Edits to a minibinder against a DinB-like protein

The target was a DinB-like domain-containing protein from a Phycisphaerae bacterium: MSGPDSLARAIEATEGLLLRFVADVDDDMRAVQSPGLPNHFIWVLGHCSMTMNRLASLIDGTPLPDSDFFDGDGVRSDAGRFDTELVRFDSTPRGVAEDYPTMDRGRAVYAAACRRLAAVVRALDESELESTLDWHGAPVRIDDLVVRVGFHNGAHAGQVLDLRRVLGMPRIIG

The starting design was a 70-residue minibinder: DDDSEEELQKPLDKERFEKLLKKIKEDNPNIPQGMVLFLEDVFIDYGPQLTKRDFKFILSIAGRVLEAMQ

Modelled complex:
């Protein structure tokens, strides 16, 4: 298996990780927060999806999918798409469920983001993986970025587990 | 490392994965929980589809990412 194939499979693994942790979350619960745990279920889905799509867009030169995102004014998403202002890095998650898409759409957008990034990475050759991109003002190798984005998905999945625990939801791990 | 080409083409077994993960945690006592969850999930969900070479490649890049975060 080549380096692009290995990294693509690692990203594909993150699809199941977060989706398992939010499989039982309905729309009524999608934006529930707890003190010290502001990153709620639907925001995490949108935020991780936007991060992966931004990396994919930097690699292949195509825009964020307008089936899943739009560049709004940060007031409200619609039922099927995230307003990028509400889920970008540095955004503050809002405890208002109707400001975000449905959970069904959030899960679908996240699954599609994992698959897009994996496909874009799988299409690279080894020398392209070693080249750098400007990521938030710093040059970073593409292979490092792909693994870092996987860890980013894992970190937010951990926040979801913490929120589940505080809310008294069923345990998924141990 | 002592791995033959034949061994590198096989899935990483649970004992070897746990040994590698234990060493990573010992070498990086402040490793973020999200990184540990990511590595464990890759093994649990996709281990049969990935060779030992694939895991060693992913772990080598993870090491560079952790070092860069210092």
């Amino acid at each position: 298996m080549s380096g692009p194939d290995s990294l693509a499979r690692a990203i594909e693994a993150t699809e199941g990780l977060l989706l398992r942790f939010v499989a039982d979350v309905d729309d009524d619960m999608r934006a529930v927060q707890s003190p010290g745990l502001p990153n709620h279920f639907i925001w995490v889905l949108g935020h991780c999806s936007m991060t992966m799509n931004r990396l994919a867009s930097l690699i292949d030169g195509t825009p964020l999918p307008d089936s899943d995102f739009f560049d709004g004014d940060g007031v409200r998403s619609d039922a099927g798409r995230f307003d990028t202002e509400l889920v970008r890095f540095d955004s503050t998650p809002r405890g208002v469920a109707e400001d975000y898409p449905t959970m069904d759409r959030g899960r679908a957008v996240y699954a599609a983001a994992c698959r897009r990034l994996a496909a874009v990475v799988r299409a690279l050759d080894e020398s392209e993986l070693e080249s750098t991109l400007d990521w938030h003002g710093a040059p970073v190798r593409i292979d490092d970025l792909v693994v870092r984005v996987g860890f980013h998905n894992g970190a937010h999945a951990g926040q979801v587990l913490d929120l589940r625990r505080v809310l008294g939801m069923p345990r998924i791990i141990g | 490392d002592d791995d033959s080409e034949e061994e590198l083409q096989k899935p990483l077994d649970k004992e070897r994965f746990e040994k590698l993960l234990k060493k990573i945690k010992e070498d990086n006592p402040n490793i973020p929980q999200g990184m540990v969850l990511f590595l464990e999930d890759v093994f649990i969900d996709y281990g049969p589809q990935l060779t030992k070479r694939d895991f060693k490649f992913i772990l080598s890049i993870a090491g560079r990412v952790l070092e860069a975060m210092q």

The site was largely helical, formed by the target's N-terminal stretch from M1 to R20 and a later stretch around R141 to L161. All structures and binding changes came from computation, and none was measured. The starting design, which the prediction could not place reliably on the target, served as the first working design, the best so far against which each candidate was compared.

The first candidate, G34L, put a bulky side chain on a glycine in the binder's helix 3 that had no assignable contacts. When it was introduced, the predicted complex was weaker. The placement stayed uncertain, so no contact could explain the loss.

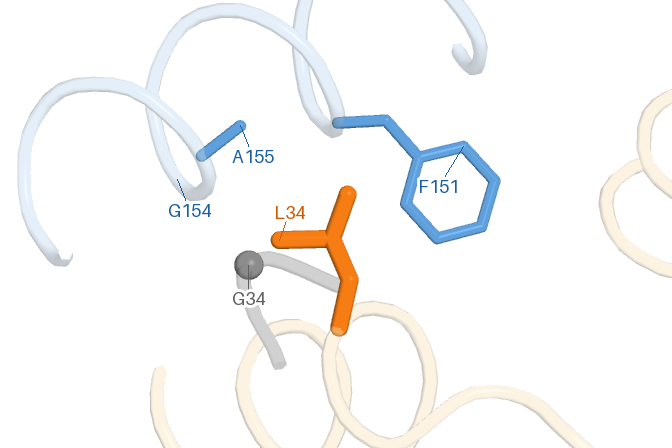
G34L near target F151, G154 and A155, with the old side chain in gray, the new one in orange and target residues in blue. Here and below, any dashes link polar atoms that lie close in one sampled model; the text goes by what most predictions agree on, which may be fewer bonds.

I58R exchanged a hydrophobic residue in helix 4, also without known partners, for a positively charged one. Put simply, it made the binder stick less tightly in the prediction. The binder still lacked a dependable position, and the edit was dropped.

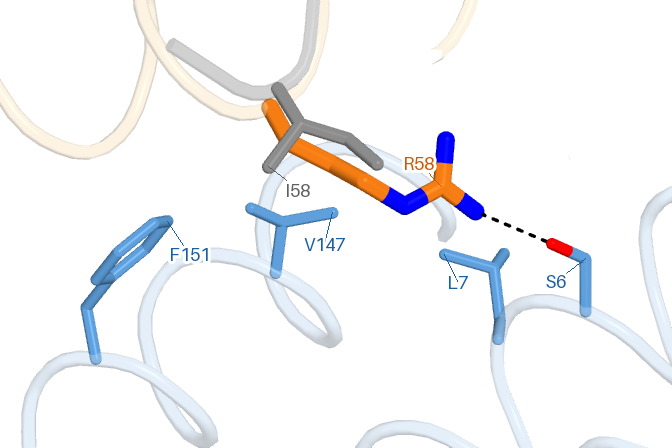
I58R with target S6, L7, V147 and F151, the old binder overlaid on the new pose.

L37V shortened a helix 3 leucine whose contacts were as yet undefined. The edit was expected to weaken the complex. No reliable pose emerged, though valine, which branches close to the backbone, generally suits helices less well than leucine.

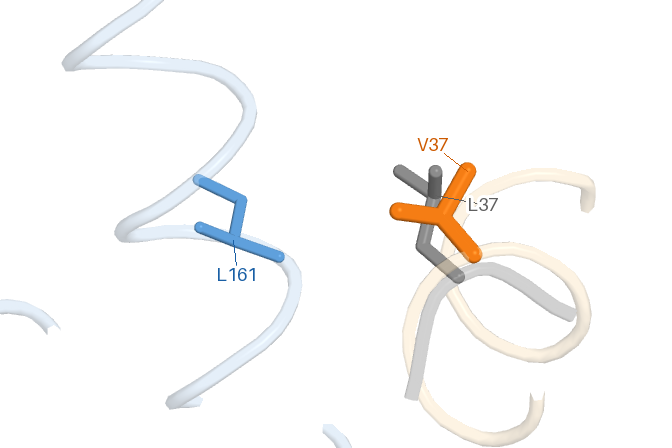
L37V with target L161, the old binder overlaid on the new pose.

G34I tried a β-branched side chain in place of the helix 3 glycine. Predicted affinity decreased relative to the working design, and the interface remained unresolved.

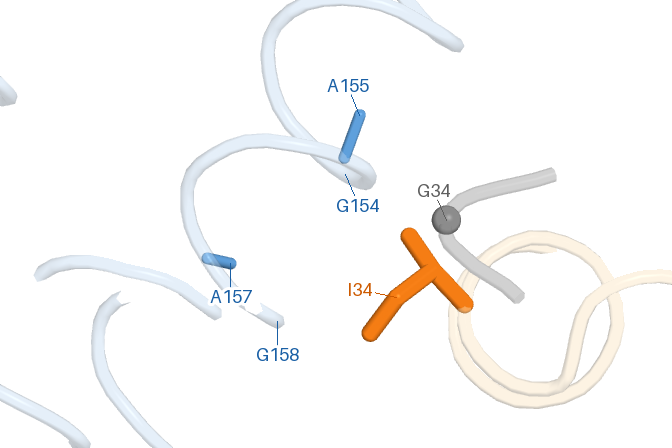
G34I with target G154, A155, A157 and G158.

D54G removed an acidic side chain, with no established partner, from helix 4. With this edit, the modelled complex was weaker. The pose was again uncertain, but glycine's flexibility may have destabilized the helix.

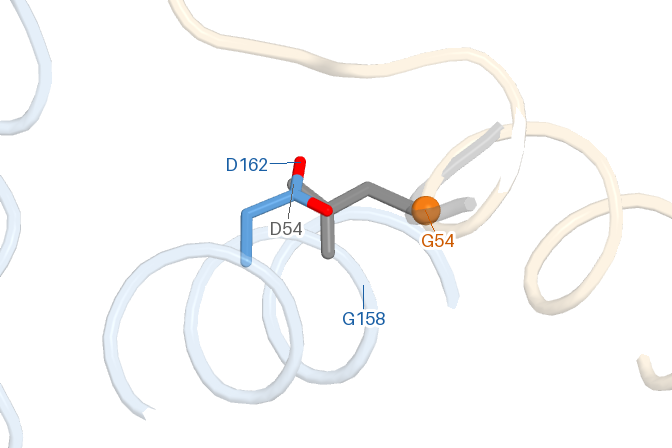
D54G with target G158 and D162, the old binder overlaid on the new pose.

L37D placed a negative charge at the helix 3 leucine. The binder was predicted to stick less tightly. No contacts could be trusted, although the result would fit a position that prefers a nonpolar side chain.

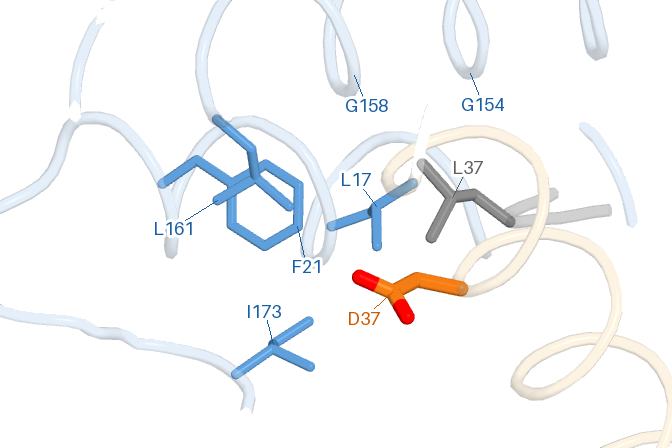
L37D with target L17, F21, G154, G158, L161 and I173.

L37I kept that leucine's size and hydrophobicity but moved its branch point. This was expected to weaken the complex, and it left the placement unsettled. As with valine, branching next to the backbone may have been unfavorable.

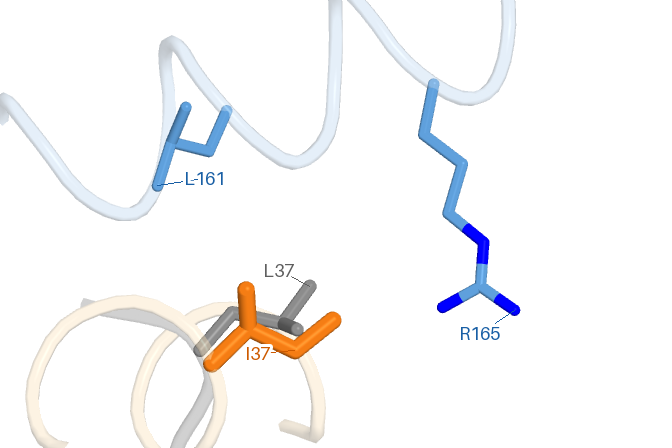
L37I with target L161 and R165, the old binder overlaid on the new pose.

G34N offered a small polar side chain in place of the glycine. Computed affinity fell, again without a credible pose. Polar and hydrophobic replacements alike had lost ground, perhaps because the position had little room, and the starting sequence remained the working design.

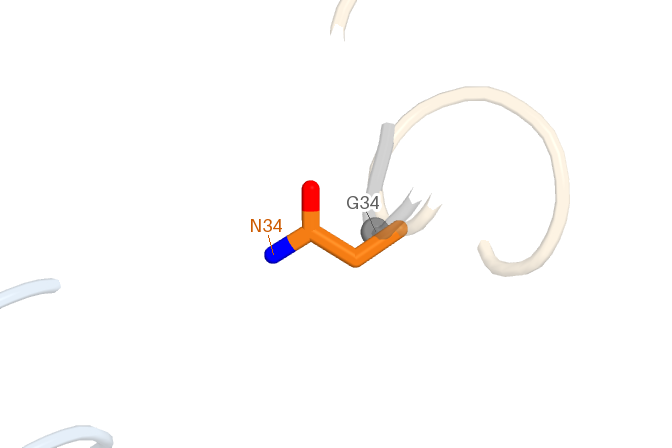
G34N, with the old binder overlaid on the new pose and no target residue close enough to draw.

F57Y added a hydroxyl to a helix 4 phenylalanine that had no defined contacts. When it was introduced, the predicted complex was far tighter, and the binder took up a well-defined position. Y57 lay against target G3, S6 and L7. The ring probably fitted over these mostly small residues while its hydroxyl suited a partly exposed edge, but no hydrogen bond was identified to explain so large a gain. This candidate became the working design.

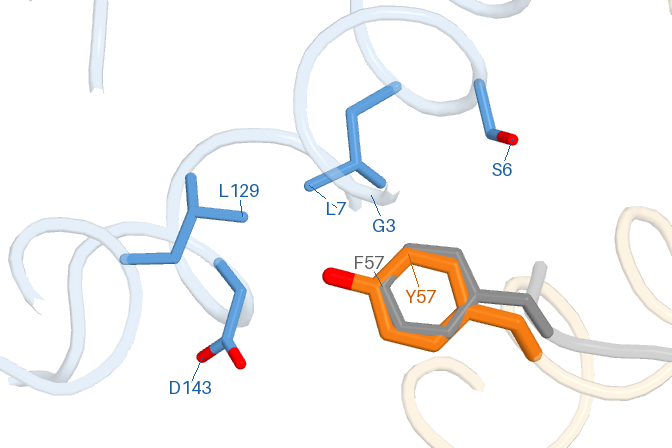
F57Y with target G3, S6, L7, L129 and D143.

A62L enlarged a helix 4 alanine that only grazed target V147. In the prediction, the binder stuck far less tightly. L62 made fuller contact with V147, but binder D54 lost its hydrogen bond to the backbone of target M1, and binder I61 lost contact with target L7. The added bulk probably shifted helix 4 out of its seat, so alanine was retained.

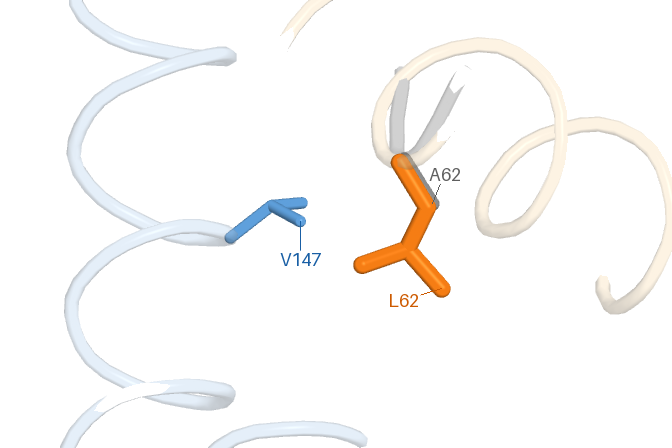
A62L with target V147.

I58L reshaped a helix 4 side chain that rested on target S6. The edit was expected to weaken the complex. L58 reached target L7 and A10 as well as S6, and binder Y46 gained a hydrogen bond to target E12. However, the salt bridge from binder D45 to target R20 disappeared, as did the contact between I61 and L7. Those losses may have outweighed the gains, and isoleucine stayed.

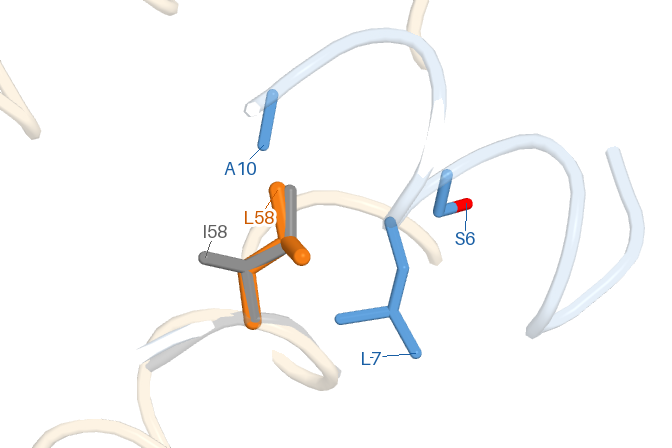
I58L with target S6, L7 and A10.

I61M altered a helix 4 residue that touched target L7, D143, D144 and V147, bridging both stretches of the site. Predicted affinity dropped sharply against the working design. The binder could no longer be placed with confidence, which suggested that the compact isoleucine fixed the pose in a way the longer, more flexible methionine could not. The edit was discarded.

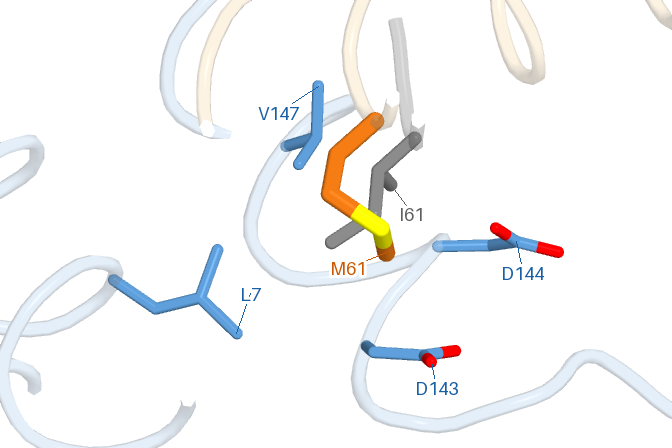
I61M with target L7, D143, D144 and V147.

D41A trimmed a helix 3 aspartate that contacted target A13 and L17, hydrogen-bonded to the backbone of T14 and formed a salt bridge with R20. With this edit, the modelled complex was tighter. A41 kept the contacts with A13 and L17 and gave up both polar interactions. Burying a carboxylate against this nonpolar patch had probably cost more than those interactions repaid, and alanine also favors a helix. The candidate, carrying F57Y/D41A, became the working design.

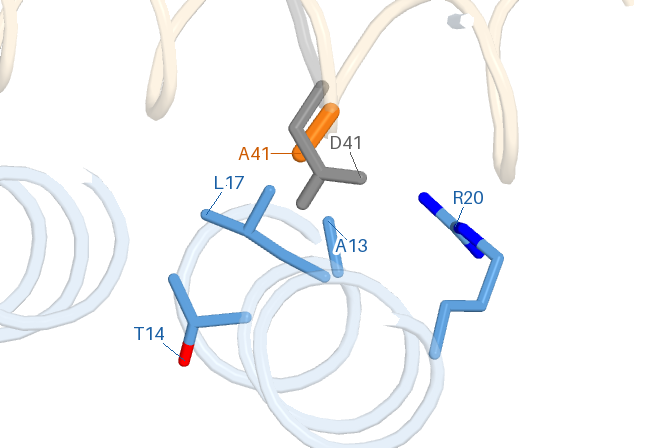
D41A with target A13, T14, L17 and R20.

A41Y put a large aromatic residue in place of that alanine, which sat against target A13 and L17. The binder was predicted to stick less tightly. Y41 reached target L17, R20, F21 and I173, and binder D54 gained a hydrogen bond to target S6, but neither Y41 nor binder D45 now touched A13. The ring may have held helix 3 away from the surface. Of the residues tried here, the small, uncharged alanine fitted best, and it was kept.

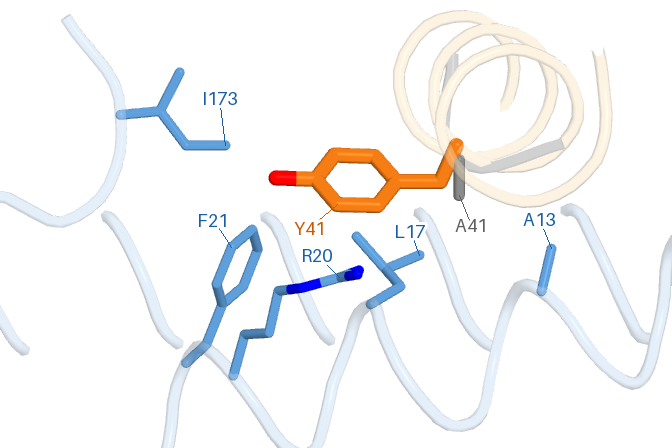
A41Y with target A13, L17, R20, F21 and I173.

L37M replaced the helix 3 leucine, which in the working design touched target L161. The edit was expected to leave the complex essentially unchanged. M37 lay instead against target F21, G154, A157 and G158, while binder M35 picked up target V147 and binder R64 pressed against target R141. Methionine, like leucine, is nonpolar and lacks a β-branch, which may explain its tolerance, although valine, isoleucine and aspartate had been tried before the pose was established. Leucine was retained.

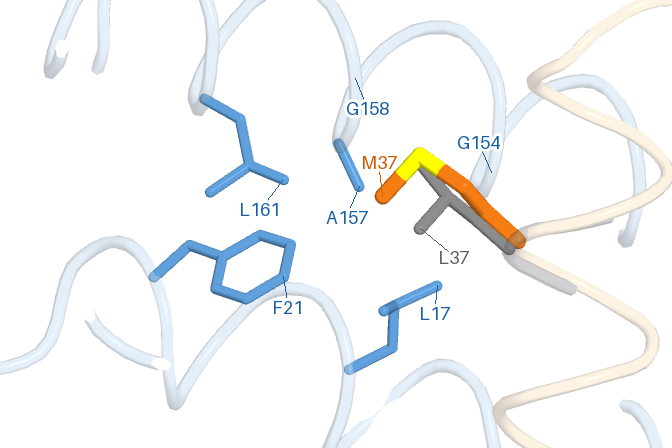
L37M with target L17, F21, G154, A157, G158 and L161.

Y46Q swapped a helix 3 aromatic residue, lying against target R9, E12 and A13, for an amide. Predicted affinity was about maintained. Q46 still touched R9 and A13 and formed a hydrogen bond to R9, while binder Q49 lost its own hydrogen bond to R9 and simply rested against it. Binder I58 also lost contact with target S6. One hydrogen bond appeared to have been traded for another, and the edit was not adopted.

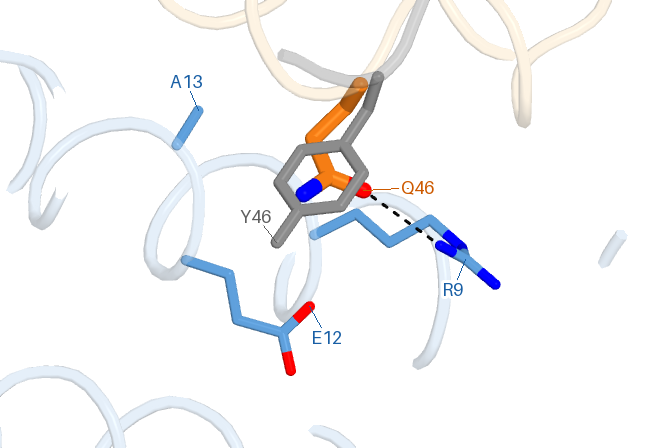
Y46Q with target R9, E12 and A13.

L50M changed a loop leucine between helices 3 and 4 that touched target M1. When it was introduced, the predicted complex was much the same. M50 made no lasting contact with the target, suggesting that this peripheral interaction contributed little. The working design was unchanged.

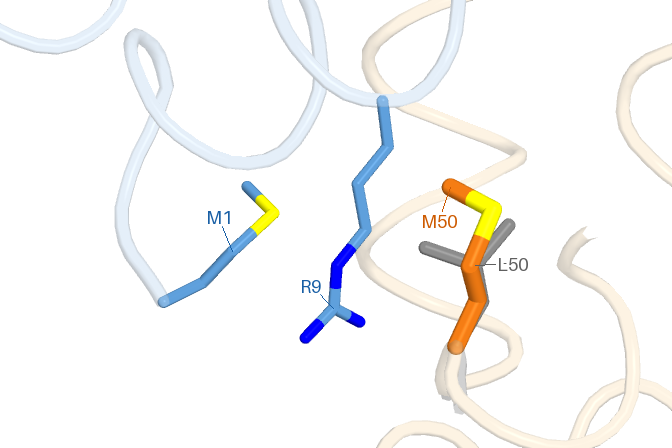
L50M with target M1 and R9.

The best design overall carried D41A/F57Y, had a confidently modelled interface and was predicted to bind far better than the start: DDDSEEELQKPLDKERFEKLLKKIKEDNPNIPQGMVLFLEAVFIDYGPQLTKRDFKYILSIAGRVLEAMQ

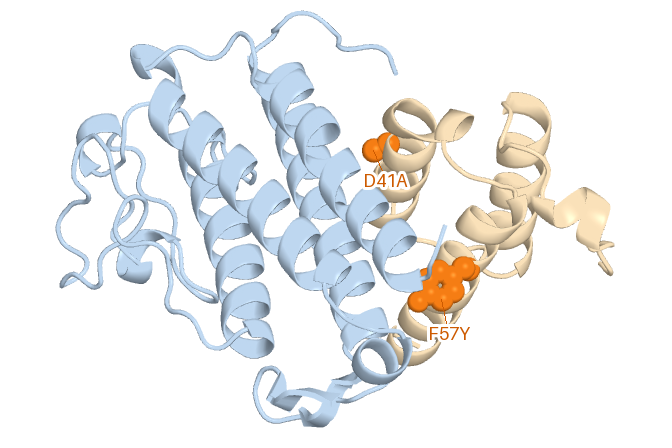
The final complex, with the target in pale blue, the binder in pale orange and the side chains that differ from the start as orange spheres.

The predictions favored a binder that laid helices 3 and 4 closely across a largely nonpolar surface. In helix 4, they favored tyrosine at 57 over target G3, S6 and L7, isoleucine at 58, a small residue at 62, and isoleucine at 61 between target L7 and V147. In helix 3, they favored a small nonpolar residue at 41 against target A13 and L17, and leucine or methionine at 37. Binder positions 46 and 50 each tolerated the alternative tried.

Other modelled contacts were never edited, so their importance remained untested. Binder F38 spanned target A10, T14, V147, G150 and F151, binder V65 met target D144, V147 and R148, and binder P32, M35 and M69 gathered around target F151. Salt bridges joined binder D45 to target R20 and binder R64 to target D143 and D144, although R64 also lay near the like charge of target R141.

The predictions disfavored bulk at binder positions 41 and 62, aspartate at 41, methionine at 61, and leucine or arginine at 58. With less certainty, because the pose was then undefined, they also disfavored replacing G34 or D54, or putting a β-branched or acidic residue at 37. Extra contacts at an edited position were not in themselves favored, particularly when existing ones were lost elsewhere.